# A nanobody against a Desulfurella iron-molybdenum cofactor biosynthesis protein

The nanobody covers a patch of strands, flanking helices and loops on a dinitrogenase iron-molybdenum cofactor biosynthesis domain-containing protein from Desulfurella. This surface mixes nonpolar side chains, aspartates and exposed backbone. All complexes here are computer models, and the outcomes drawn from them are predictions, not measurements.

Target sequence: MKVMMPLIGDVLSEHFGRAQRFVIYEIENGVVKDKKFYDSIEHQEGAFPAWAKSQNVDLVILCGVGPRAIEFFNSYGIDVISGVAPQEHSKTMQDYLDGTLIYTNKSVCEH

Starting nanobody: DVQLVESGGGLVQAGGSLGLSCAASGTDIFLGSVGWYRQAPGKQREMVATSKGIKNINYADSAKGRFTISRDNAKNTVYLQMNSLKPEDTAVYYCNYKRPLGYGGDYDYWGQGTQVTVSS

Numbering is sequential along each chain, and residues are the binder's unless marked as the target's. Each variant is built on the current lead and compared with it; only predicted gains carry forward.

## Across the binding loops, CDR1 to CDR3

Variant 1 combines I57T and L101R. I57 has no lasting target contact, while L101 only grazes target I70, N74, D79 and V80. The pair is predicted to stabilize the complex and carries forward. T57 stays uninvolved, but R101 rests against target N74. A long polar side chain may suit this helix position, though neither substitution is tested alone.

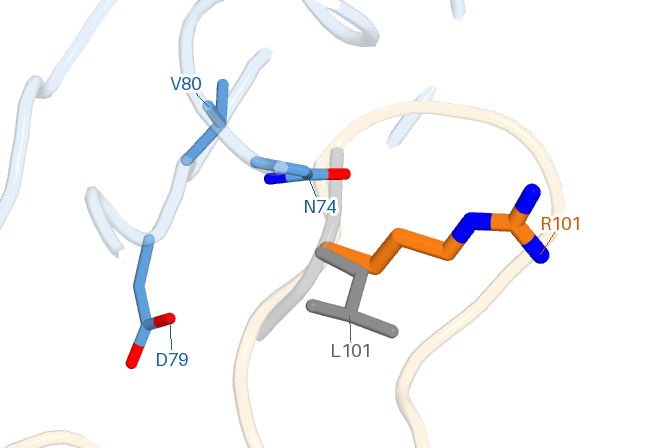
L101R near target N74, D79 and V80, with the old side chain gray, the new one orange and target residues blue. Throughout, dashed lines are the polar contacts of just the one model drawn; some don't hold up in repeat predictions, and the text doesn't count them.

Variant 2 makes L31R and I54L. L31 lies against target M1 and L59 and hydrogen-bonds through its backbone to target Y96; I54 touches target G30 and L97. Predicted affinity rises, and both join the current lead. R31 keeps target M1, trading its other contacts for a hydrogen bond to target D58's backbone and a salt bridge with target D79. L54 retains packing and backbone pairing with target L97. Either substitution could supply the gain.

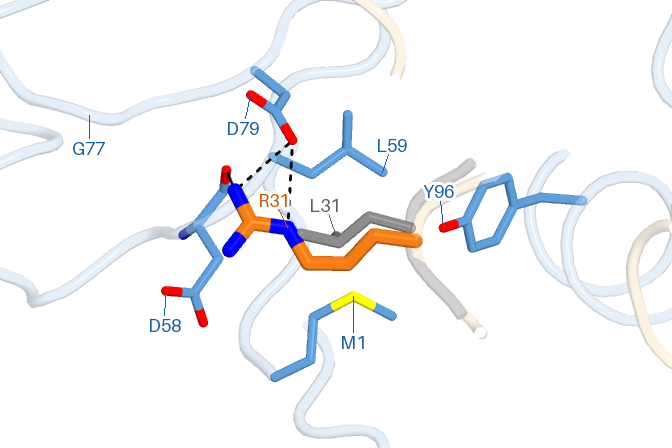
L31R among target M1, D58, L59, D79 and Y96.

Variant 3 pairs L54I with N56R. L54 contacts target L97, while N56 hydrogen-bonds to the backbones of target D98 and G99. The result is a large predicted loss. I54 regains target G30, but R56 lacks the bond to target G99, and R31 loses its bond to target D58. A short polar side chain may fit position 56 better.

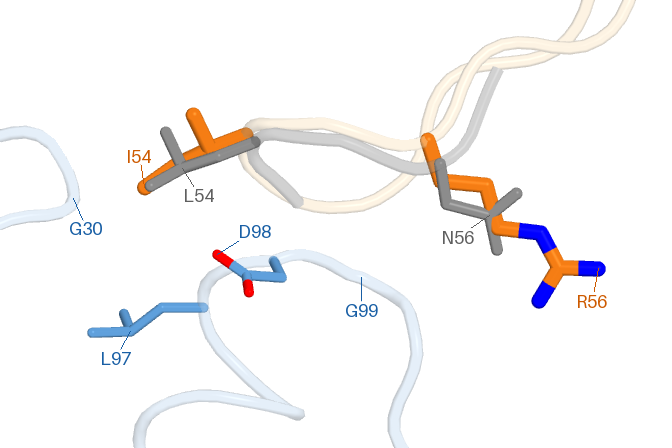
L54I and N56R beside target G30, L97, D98 and G99.

Variant 4, Y103G, removes a CDR3 ring that lies on target P67 and I70. It is predicted to be tolerated. G103 makes little contact, and backbone bonding to target N105 shifts from G102 to G104. The ring appears dispensable.

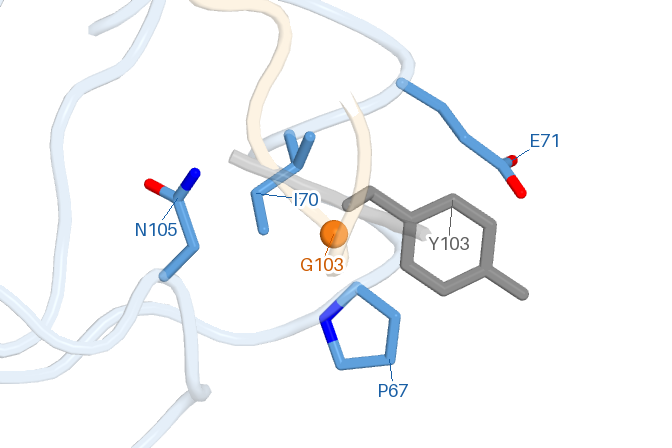
Y103G near target P67, I70 and N105.

## Around the target's L97–G99 turn

Variant 5, K52L, replaces a lysine that hydrogen-bonds to target Y103. Predicted affinity holds steady. L52 leans on target G99 instead, suggesting that the hydrogen bond is minor or replaceable by packing.

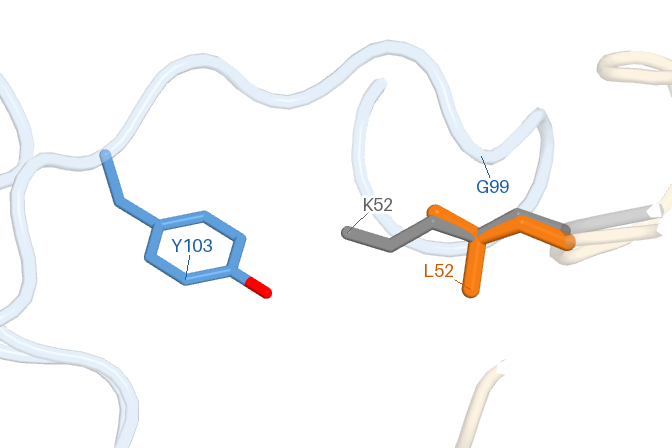
K52L with target G99 and Y103.

Variant 6 introduces R31K and K55N, whose old side chains form salt bridges with target D79 and D98, respectively. The pair is expected neither to help nor to hurt. K31 preserves its bridge and restores the backbone bond to target Y96, while N55 keeps only a hydrogen bond to target D98. The effects may be small or may cancel.

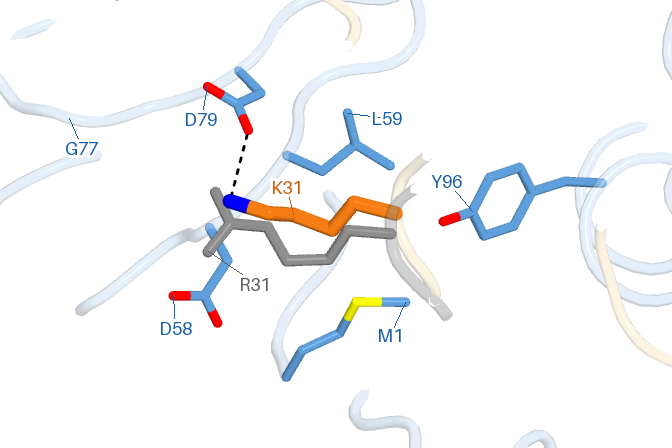
R31K among target M1, D58, D79 and Y96.

Variant 7 makes K52P and L54R, at residues touching target Y103 and L97, respectively. It is predicted to destabilize the complex severely. P52 meets target G99 and R54 bonds to target G30's backbone, but F30 leaves target L97, and hydrogen bonds to target D58 and N74 disappear. Proline's rigidity or arginine's bulk and charge may disturb how the loops sit.

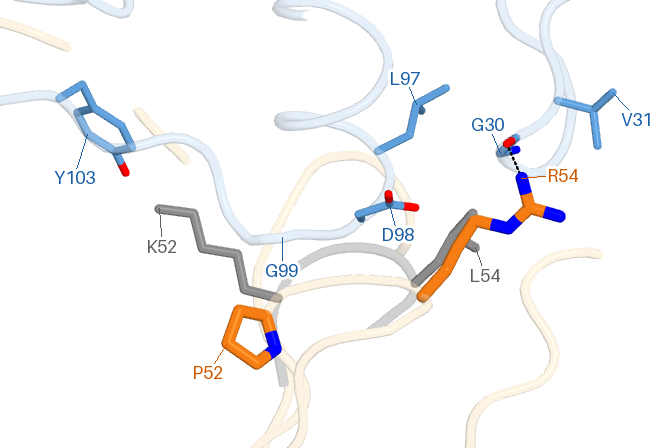
K52P and L54R near target G30, L97, G99 and Y103.

Variant 8 combines G53I and R101K. G53 skims target L97, D98 and G99, and R101's backbone bonds to target N74. Predicted affinity falls sharply. The model cannot place the binder reliably, so contacts offer no explanation, though isoleucine might crowd the turn.

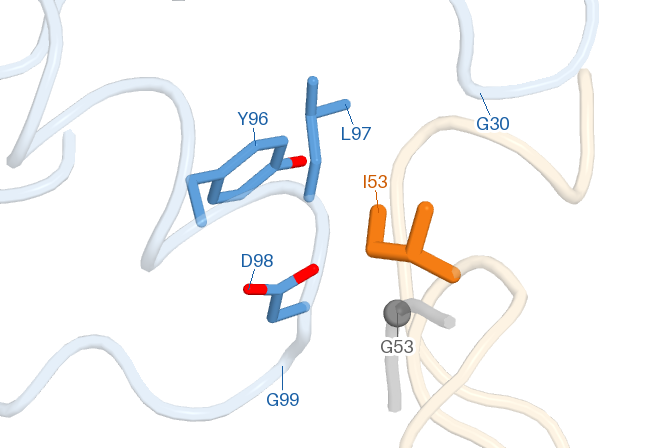
G53I beside target Y96, L97, D98 and G99.

Variant 9 changes the same glycine with G53R and adds R99Y, replacing a salt-bridge partner of target D79. This is predicted to be highly damaging, and the binding geometry is again uncertain. Losing the small, flexible G53 is a shared suspect, but is not isolated.

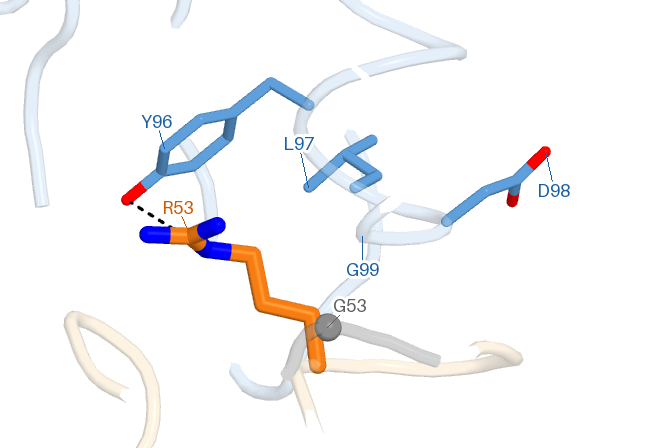
G53R beside target Y96, L97, D98 and G99.

## CDR3 along the target strand and helix

Variant 10, G102Y, alters a glycine whose backbone bonds to target V80 and N105. It is expected to hurt. Y102 reaches target I70, K106 and S107, but the glycine's bonds vanish, R101 loses its bond to target N74, and binder Y103 leaves the helix. The ring probably pushes the loop off the target strand.

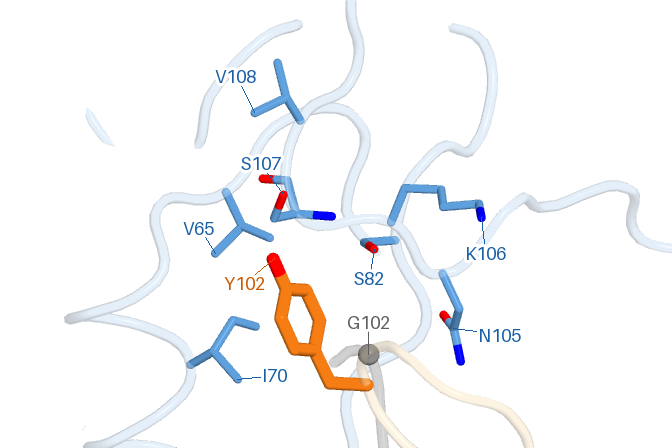
G102Y among target I70, N105, K106 and S107.

Variant 11 makes K52M and R99N, replacing partners of target Y103 and D79, respectively. A predicted loss follows. M52 touches target G99 and N99 hydrogen-bonds to target D79, while R31 and R101 lose their hydrogen bonds to target D58 and N74. These scattered changes do not single out a cause.

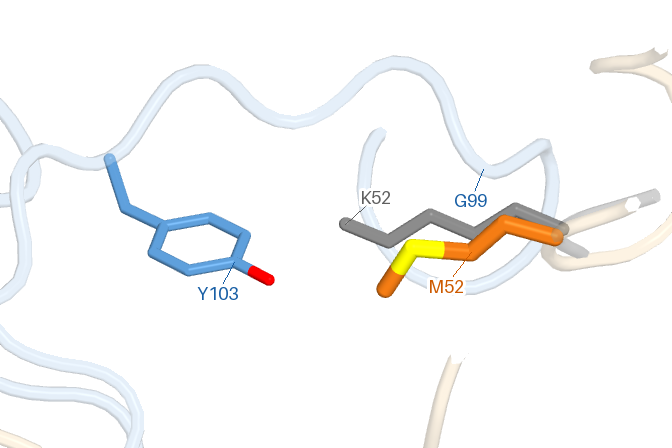
K52M with target G99 and Y103.

Variant 12, Y103R, replaces the ring resting on target P67 and I70. Predicted affinity is essentially unchanged. R103 covers the same residues; with glycine also tolerated, this side chain seems to matter little.

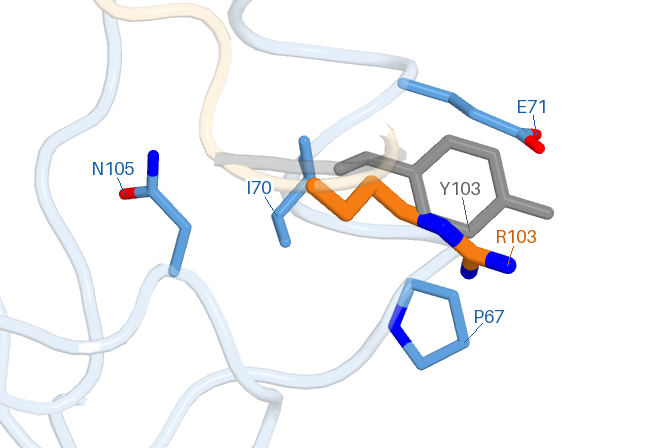
Y103R near target P67, I70 and E71.

Variant 13 combines G53S, beside the target turn, with G102M, at the backbone partner of target V80. The predicted loss is large, and no dependable binding geometry emerges. Both sites may lack room for a side chain, but their effects cannot be separated.

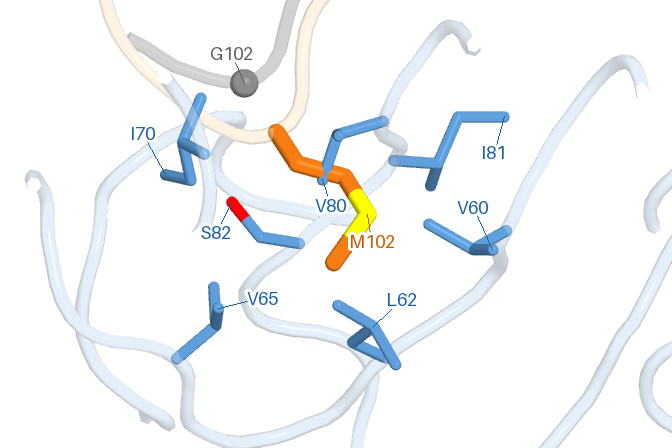
G102M near target I70, V80, I81 and S82, with the variant laid onto the earlier design's pose.

## Around target M1, D79 and the neighboring turn

Variant 14, R31I, replaces the arginine that touches target M1, bonds to target D58 and pairs with target D79. It is predicted to be advantageous and becomes the current lead. I31 nestles against target M1, L59 and D79 and recovers the backbone bond to target Y96. F30 regains target M1, and L54 reaches target G30. Compact nonpolar packing seems to outweigh the salt bridge. The original leucine made similar contacts, so isoleucine's branching may matter, or variant 2's gain may have come from position 54.

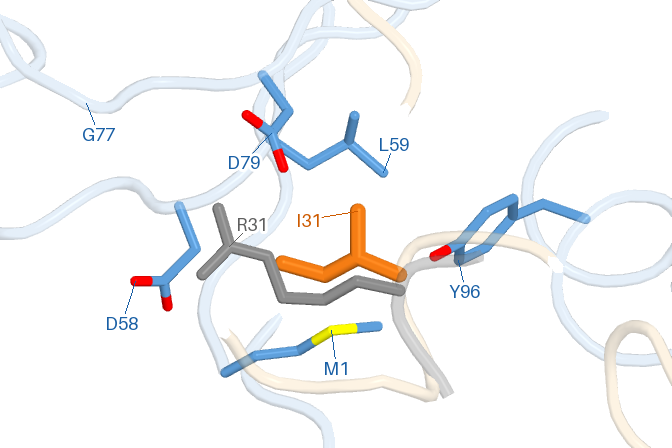
R31I among target M1, L59, D79 and Y96.

Variant 15 makes L54F and N56D. L54 sits against target G30 and L97, and N56 bonds to target D98 and G99. Predicted affinity falls steeply. F54 moves to target M1, D56 only brushes the turn, and both lose their backbone pairing. The larger ring, or repulsion between the new aspartate and target D98, may dislodge CDR2.

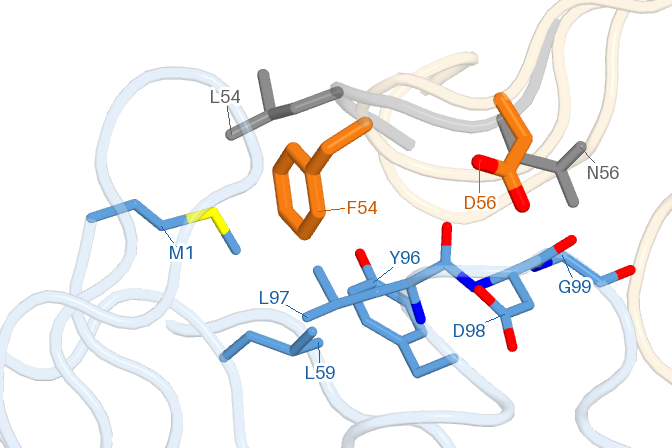
L54F and N56D near target M1, L97, D98 and G99, with the old binder laid onto the new pose.

Variant 16 changes the same partners of the turn with L54I and N56T. It is predicted to destabilize the complex. T56 still bonds to the turn, but I54 loses packing against target L97, and K55 loses backbone pairing with target D98. Both new side chains branch close to the backbone, which may distort this stretch.

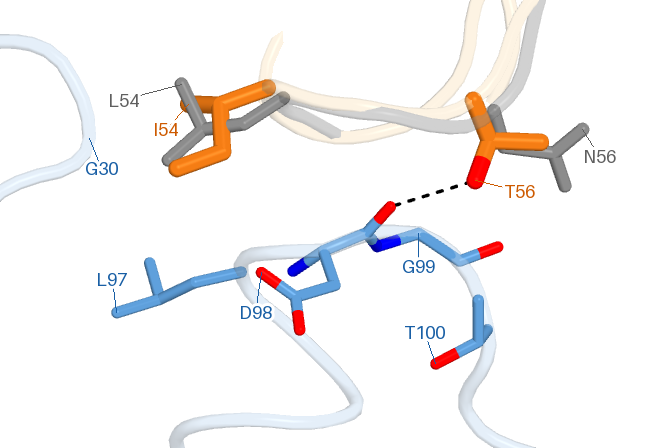
L54I and N56T beside target G30, L97, D98 and G99.

Variant 17, D28F, replaces a CDR1 aspartate in faint contact with target M1. It is expected to hurt. F28 adds packing against target M1 and D58, so the contacts do not explain the loss.

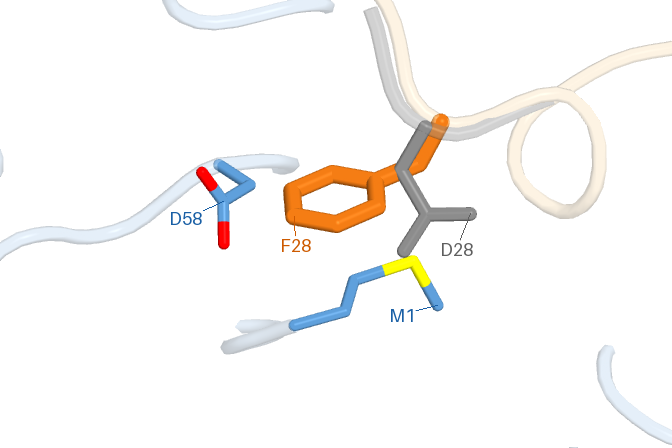
D28F with target M1 and D58.

Variant 18, R99E, reverses the charge of the arginine that lies against target D79 and forms a salt bridge with it. The reversal is predicted to be tolerated. E99 stays against target D79 despite their like charges, and P100 now touches it too. The salt bridge apparently contributes little overall.

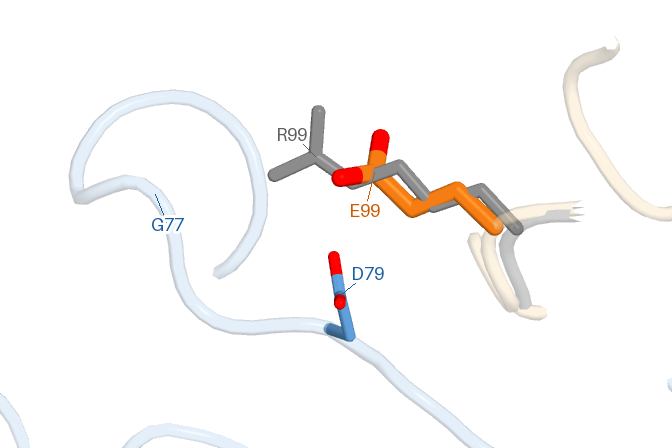
R99E beside target G77 and D79.

## The whole interface

The best design overall is variant 14, carrying L31I, I54L, I57T and L101R relative to the start. Its predicted gain over the start is large, and its interface is modeled with confidence.

Final nanobody: DVQLVESGGGLVQAGGSLGLSCAASGTDIFIGSVGWYRQAPGKQREMVATSKGLKNTNYADSAKGRFTISRDNAKNTVYLQMNSLKPEDTAVYYCNYKRPRGYGGDYDYWGQGTQVTVSS

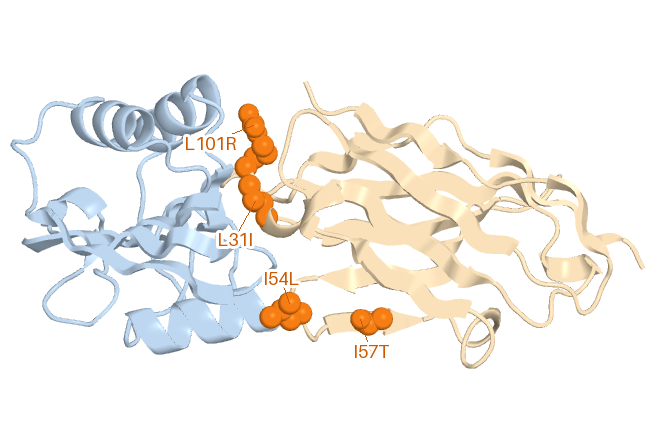
The final complex, with the target pale blue, the binder pale orange and side chains that differ from the start as orange spheres.

The predictions favor compact nonpolar packing alongside close backbone pairing. In CDR1, F30 and I31 cover the patch around target M1, with isoleucine preferred to arginine. In CDR2, L54, K55 and N56 pair with the backbone of target L97 and D98. Glycine at 53, leucine at 54 and asparagine at 56 look best, though that evidence comes from paired substitutions. In CDR3, P100 and G102 bond to target V80's backbone, and the long, polar R101 meets target N74.

Positions 99 and 103 appear more permissive, and position 52 accepts leucine. The models disfavor phenylalanine at 28, bulk at 102, and combinations that replace G53 or put large or charged side chains at 54 and 56.